A protein surface that mixes aspartates with leucines, isoleucines and valines poses a problem of competing chemistry. Nonpolar side chains gain from being covered, while charged ones give up their water only at a cost, and a binder must accommodate both within a small area. Our site, on a HAD-IB family hydrolase from Legionellaceae, is such a surface, assembled from helices, strands and loops.

The target sequence: MKNVVDVIAVFDFDGTITSKSTTLPFLKFLDEQNFLYKFLSKFYIVAGYQLHLIHIDTMNRIISKSFFKGLHQDYLYSMGQLFNQRIIPKLLRPLALQKLHWHKSQGHTCILASSAFNIYIDDWALNNGFDGVVSTRVAFDAHGIATGDLVGKSCNGDEKLRRTLELIGTEAQIIHAYGDTSGDVPLLNHATYPHYRCF

The starting design, a helical minibinder of 80 residues: GVEELYKMVEEAKTKEDFERLYSKLVRRLRRQGLLDSPLAKRLFRAYLRAKRAADLDDPNERSIEYIKEFKRVAKEVLSQ

The two are predicted to dock like this:
Amino acid sequence: MKNVVDVIAVFDFDGTITSKSTTLPFLKFLDEQNFLYKFLSKFYIVAGYQLHLIHIDTMNRIISKSFFKGLHQDYLYSMGQLFNQRIIPKLLRPLALQKLHWHKSQGHTCILASSAFNIYIDDWALNNGFDGVVSTRVAFDAHGIATGDLVGKSCNGDEKLRRTLELIGTEAQIIHAYGDTSGDVPLLNHATYPHYRCF
Amino acid sequence: GVEELYKMVEEAKTKEDFERLYSKLVRRLRRQGLLDSPLAKRLFRAYLRAKRAADLDDPNERSIEYIKEFKRVAKEVLSQ
């Protein structure tokens, strides 16, 4: 073997580690006063996404333009940290945390692979026992201002698997994968032991 | 020699620098029979965080600390 010997476990976040999606709660936390207005002004996009007429990447770019564009990265990351402290704990599945703690107790490498935005999920992952994270990346200009765009594609489906393998090495074996939606299927199919909706 | 590797650690800045350095460190650990060691696992995990930090090209303090941590572990590998 040319590589460090390690067991790698990859976890999805929303709906897997958490009992529900964290995206809308984060947007409400970030801009509570304008959240309803911004949400209702985009209701046809939300409906189109729910009807599978609009790709998750299109939805995430619209979110970025509506909620993040024009804000400085320091502010967005700070709000992400507050959200992680105040809201995420209420959403965590105890059985998922037990499984994560078990992997850590065995000396395994744990990766979080999430479609959630990096401005909050990256910190949560790295502060909560994960050794690495791949996520949907908000784009910032040279002055640290969110452009309203993303860096690359949203971390979902084939892109979630691609980003995970790019991080850990393309020849690394994912031994365990935990997921709950169609966006996790490529990751689950790649793993030696897929765990679907097991929490 | 080892002096060249210490220089690589101090000078590493880009994602490509870290990938090259990591490859050499893993090769050293392999020759020592240490690929299954706690040190090798610590190196791998520190590398993941540093590689992500460099890939984002983000100058924030957390990214700087991840890169410093990788360099610290790298020096520990070289001291074996």

Every structure and every statement about binding here comes from prediction, and none from experiment. We compare each design with the baseline, meaning the best design so far, and carry a mutation forward only when it improves on that baseline.

When introduced into the starting binder, R52I improves predicted binding to the target. In the binder's third helix, R52 forms a salt bridge with target D122. Isoleucine gives that up and settles against target L126, G132 and L167, while a salt bridge between binder D55 and target R137 also disappears. Covering this nonpolar patch is apparently worth more than the lost ion pairs. R52I enters the baseline.

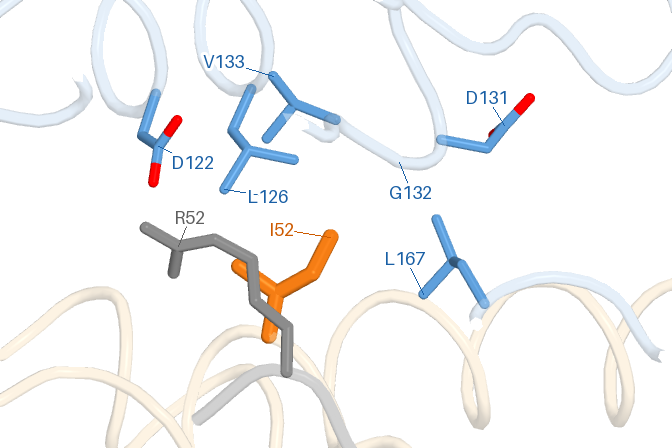
R52I near target D122, L126, G132 and L167, with the old side chain in gray, the new one in orange and target residues in blue. The close-ups each come from a single predicted structure, whose polar contacts are dashed; the text goes by what most predictions agree on, which may be fewer bonds.

Predicted binding by the R45E variant trails that of the baseline by a wide margin. Also in the third helix, R45 makes a salt bridge with target D6, hydrogen bonds to target T109 and the G107 backbone, and lies against target D131. With glutamate, no reliable bound arrangement emerges. A carboxylate cannot donate those hydrogen bonds and is probably repelled by the aspartates, so we keep arginine.

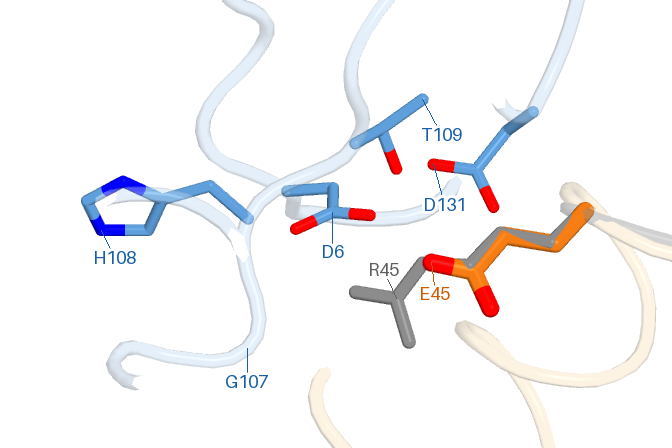
R45E laid onto the earlier design's pose, with target D6, G107, T109 and D131.

With F44S, the binder's modelled hold on the target loosens sharply. F44 projects from the third helix onto target I8, T109 and I168, and the serine variant cannot be placed on the target with any certainty. A small polar side chain presumably leaves this largely nonpolar surface uncovered. The baseline stands.

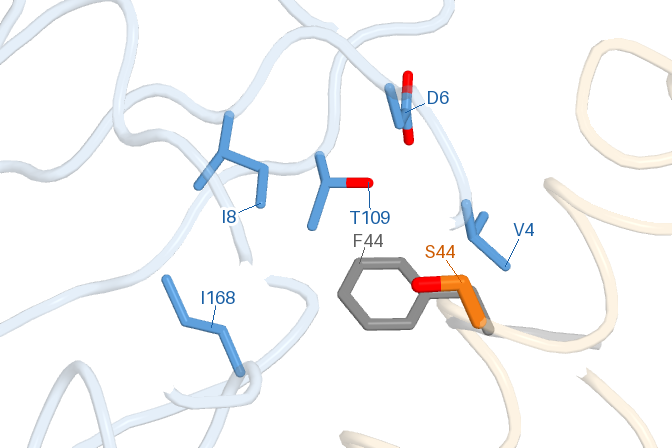
F44S with target I8, T109 and I168.

In the R49L variant, the computed bond with the target is much weaker than in the baseline. R49, another third-helix residue, hydrogen bonds to the backbone of target F130 and rests against target D131. With leucine, the way the proteins meet is left uncertain, plausibly because a hydrogen bond donor and a positive charge beside an aspartate are both gone. R49 stays. Notice the contrast with binder position 52: similar substitutions one helical turn apart can have opposite effects.

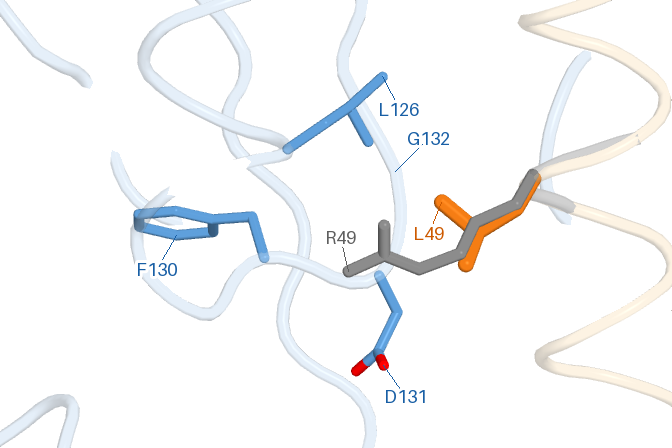
R49L laid onto the earlier design's pose, with target L126, F130 and D131.

Once F44T is introduced, the design is expected to become a far weaker binder. The ring that covers target I8, T109 and I168 is removed, and no dependable complex is predicted. Threonine has a methyl group that serine lacks, but it seems still too short and too polar for this surface. We retain F44.

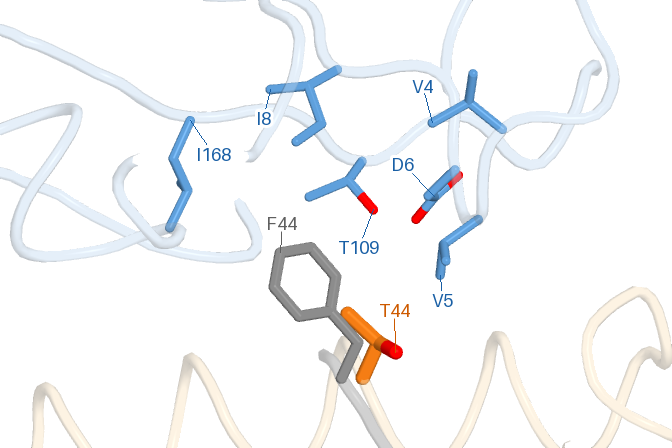
F44T with target V4, I8, T109 and I168.

When introduced into the baseline, D36P has no appreciable effect on predicted binding. D36, in the loop before the third helix, sits against target V5, whereas proline only grazes target V4. Binder L35 loses its contact with target N3 and its backbone hydrogen bond to target V5, and binder A40 leaves target V4, while binder F44 picks up target V5. These contacts near the target's N-terminus appear minor or interchangeable. The mutation is not carried forward.

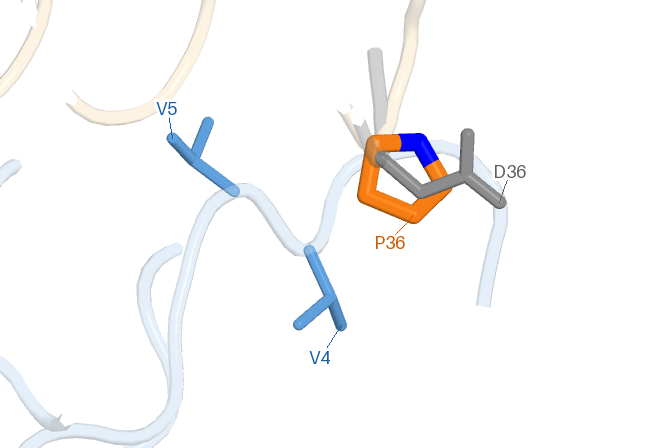
D36P beside target V4 and V5.

Computed binding by the Y22F variant resembles that of the baseline. In the second helix, either ring only brushes target V4, so the tyrosine hydroxyl probably contributes little to the interface. Binder R30 gains a contact with target K2 without evident benefit, and Y22 remains.

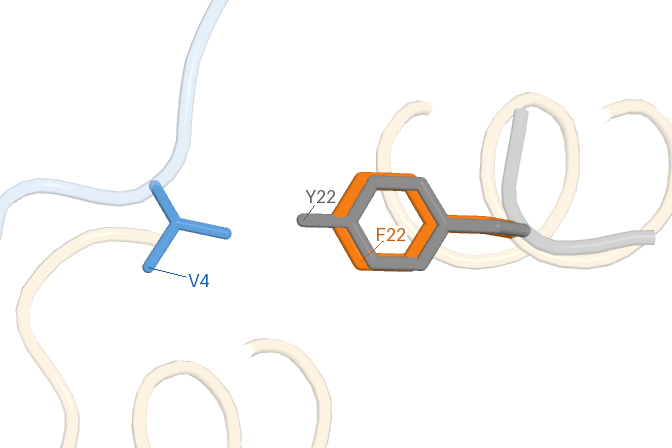
Y22F beside target V4.

With F44L, the predicted hold on the target loosens greatly. The binder adopts a different pose, in which leucine meets target L167 in place of the I8, T109 and I168 that phenylalanine reaches. Taken with serine and threonine, this suggests that nonpolar character alone is insufficient, and that the size and flat shape of the ring matter. F44 is kept.

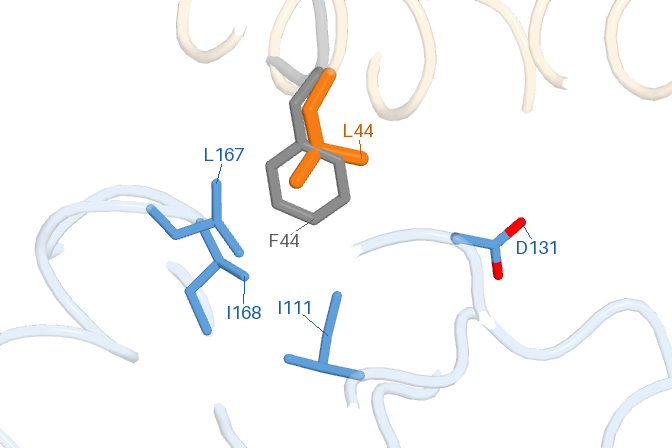
F44L, with the old binder laid onto the new pose, near target I111, L167 and I168.

In the D57P variant, the modelled bond with the target is stronger than in the baseline. D57, in the loop after the third helix, scarcely reaches target Q73 and F140, but proline nestles against target Q73 and Y77. Elsewhere, binder F44 gains target V4, and target D131 gains a contact with binder L48 and a backbone hydrogen bond with binder R49. Binder L35, D36 and L48 let go of target V4, V5 and I168, respectively. Proline may help both by offering a nonpolar ring and by stiffening the loop. D57P joins the baseline.

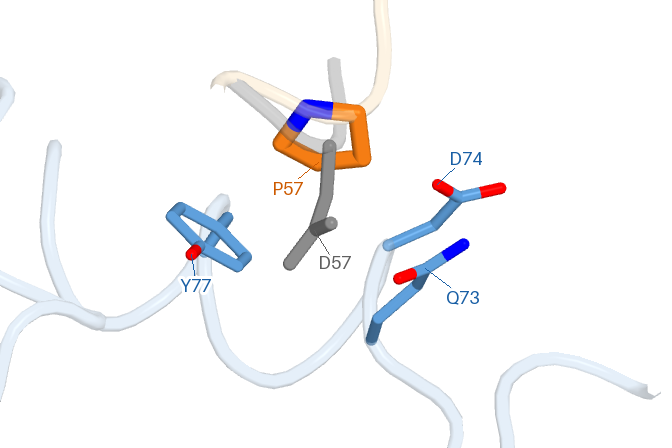
D57P, with the old binder laid onto the new pose, near target Q73, D74 and Y77.

Once D58V is introduced, the design becomes a tighter binder in the prediction. In the same loop, D58 holds a negative charge close to target D74. Valine lies directly against that residue, and binder N60 gains a hydrogen bond to target D123. Relief of charge repulsion is the likely explanation, and it takes no opposite charge to achieve it. We carry D58V forward.

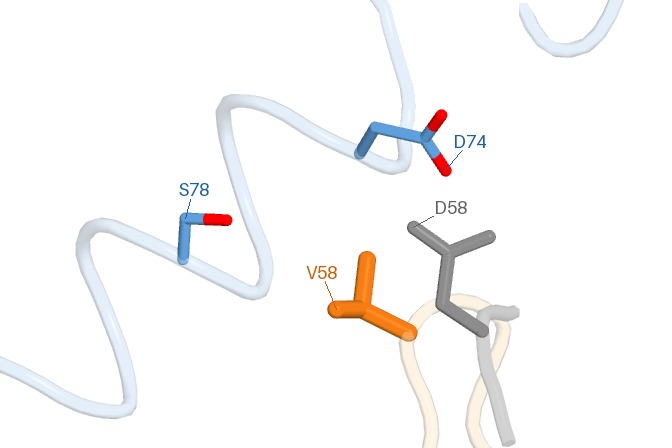
D58V with target D74 and S78.

When introduced into this binder, Y66A improves computed binding. Y66, in the fourth helix, leans on target L126, which alanine hardly reaches. However, binder R49 and R62 now both close onto target L126. One reading is that the bulky tyrosine keeps its neighbours from a better fit, so a residue can make a contact and still be a net cost. Y66A becomes part of the baseline.

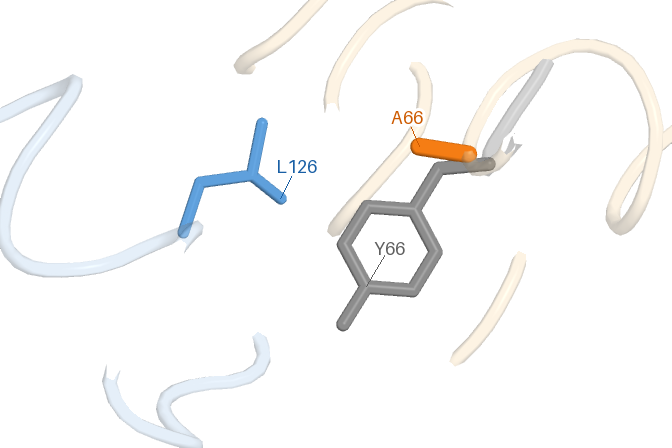
Y66A beside target L126.

Predicted binding by the L35G variant is much like that of the baseline. In this background, the loop residue L35 only skims target K2 through V5, and glycine keeps a faint contact with target V4. Binder A40 and F44 lose contact with target V4 and T109, respectively, and binder R45 loses its salt bridge to target D6. The contacts do not explain why these losses cost so little. L35 stays.

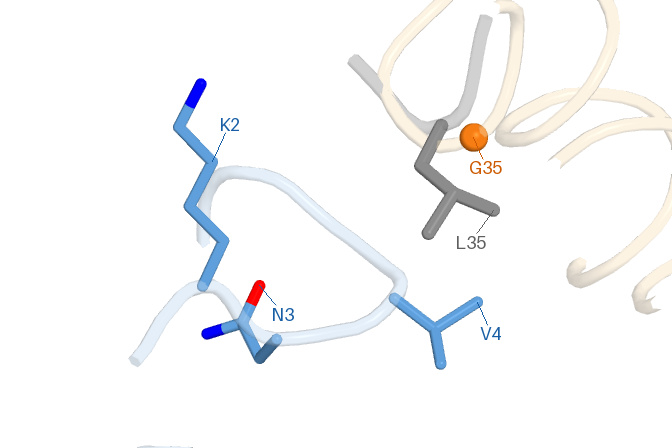
L35G with target K2, N3 and V4.

With K68R, the binder's expected hold on the target is essentially unchanged. Neither side chain makes a lasting contact with the target from this fourth-helix position, and the positive charge is conserved, so there is little reason for a difference. We keep lysine.

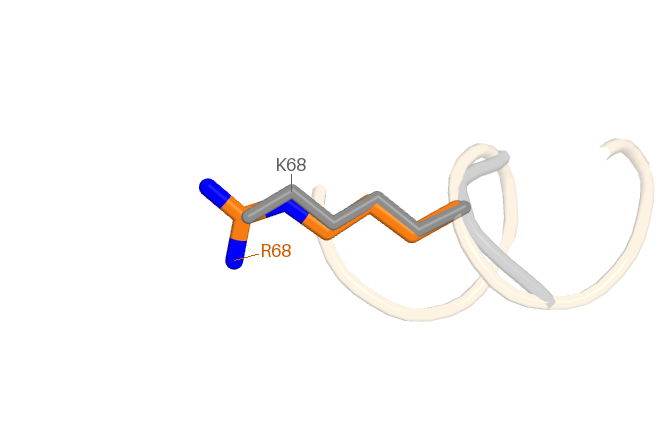
K68R, with no target residue close enough to be drawn.

In the D36E variant, the predicted bond with the target is about as strong as in the baseline. The loop aspartate now has only a glancing contact with target V5, and the longer glutamate finds no consistent partner. As with proline at this position, the side chain seems to matter little. The baseline is unchanged.

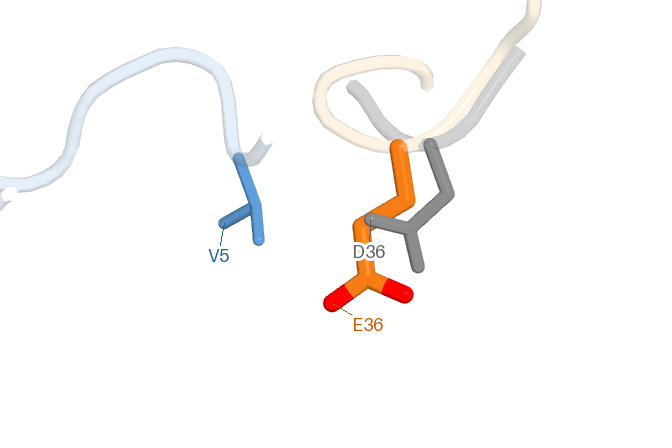
D36E beside target V5.

Once A53W is introduced, the design is predicted to become a weaker binder. A53, in the third helix, only just reaches target L126, while tryptophan spreads over target Y77, D122, D123 and L126, and the pose shifts. Binder R45 gains a salt bridge with target D131, and binder R49 and K51 gain hydrogen bonds to the target backbone at L126 and E166. But binder K41 leaves target D6, and binder F44 leaves target V4 and T109. The large ring probably levers the helix out of its better position, at a cost the new contacts do not repay. A53 is retained.

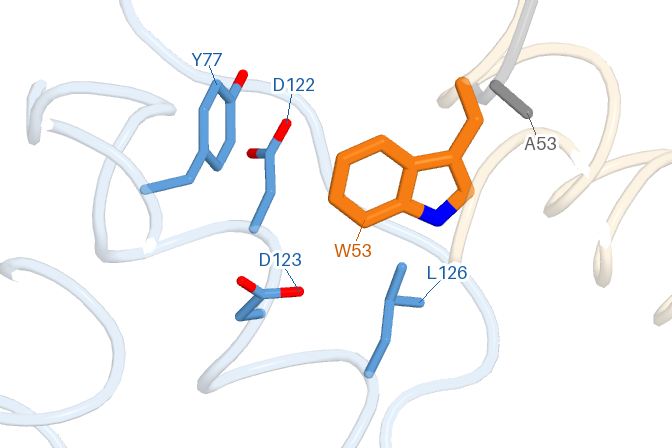
A53W, with the old binder laid onto the new pose, near target Y77, D122, D123 and L126.

When introduced into the baseline, R27E has essentially no effect on modelled binding. Neither residue engages the target steadily from this second-helix position, although binder R30 loses its hydrogen bond to the backbone of target K2. The charge reversal that is so costly at binder position 45 seems tolerable away from the contact surface. It is not adopted.

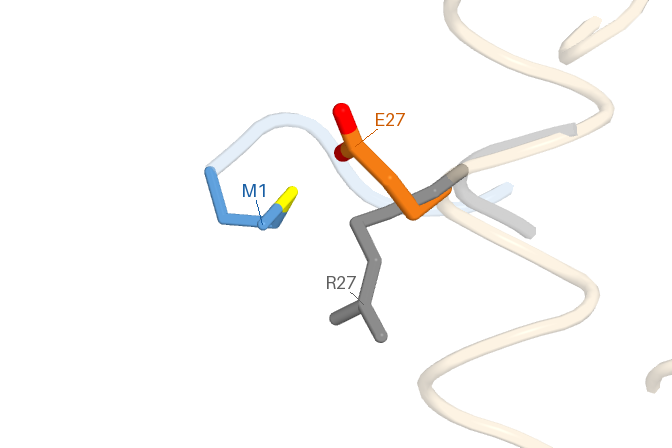
R27E with target M1.

The best design overall combines R52I, D57P, D58V and Y66A. It is predicted to bind far better than the start, and its interface is modelled with confidence.

Its sequence: GVEELYKMVEEAKTKEDFERLYSKLVRRLRRQGLLDSPLAKRLFRAYLRAKIAADLPVPNERSIEAIKEFKRVAKEVLSQ

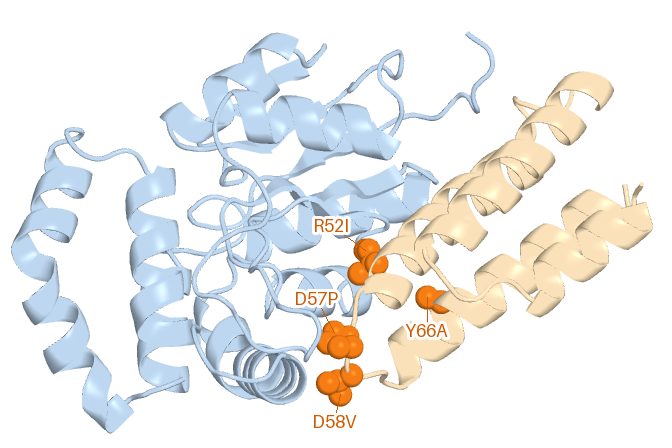
The whole final complex, with the target in pale blue, the binder in pale orange and the side chains that differ from the start as orange spheres.

For this target, the predictions favor an interface carried by the binder's third helix. Position 44 calls for phenylalanine against target V4, T109 and I168, and serine, threonine and leucine all fall far short. Positions 45 and 49 favor arginine, which can pair with target D6 and D131 and donate hydrogen bonds nearby. Position 52 does better with isoleucine than arginine over target L126, G132 and V133. In the following loop, proline at 57 and valine at 58 suit the target helix bearing Q73, D74 and Y77.

The predictions argue against negative charge facing the target's aspartates, as at binder positions 45 and 58, and against large aromatic rings at binder positions 53 and 66, where alanine fares better. Binder positions 22, 27, 35, 36 and 68 are indifferent to the substitutions tried. The favored binder covers the nonpolar patches with well-fitted side chains, meets the aspartates with positive or neutral groups, and leaves its main helix room to settle.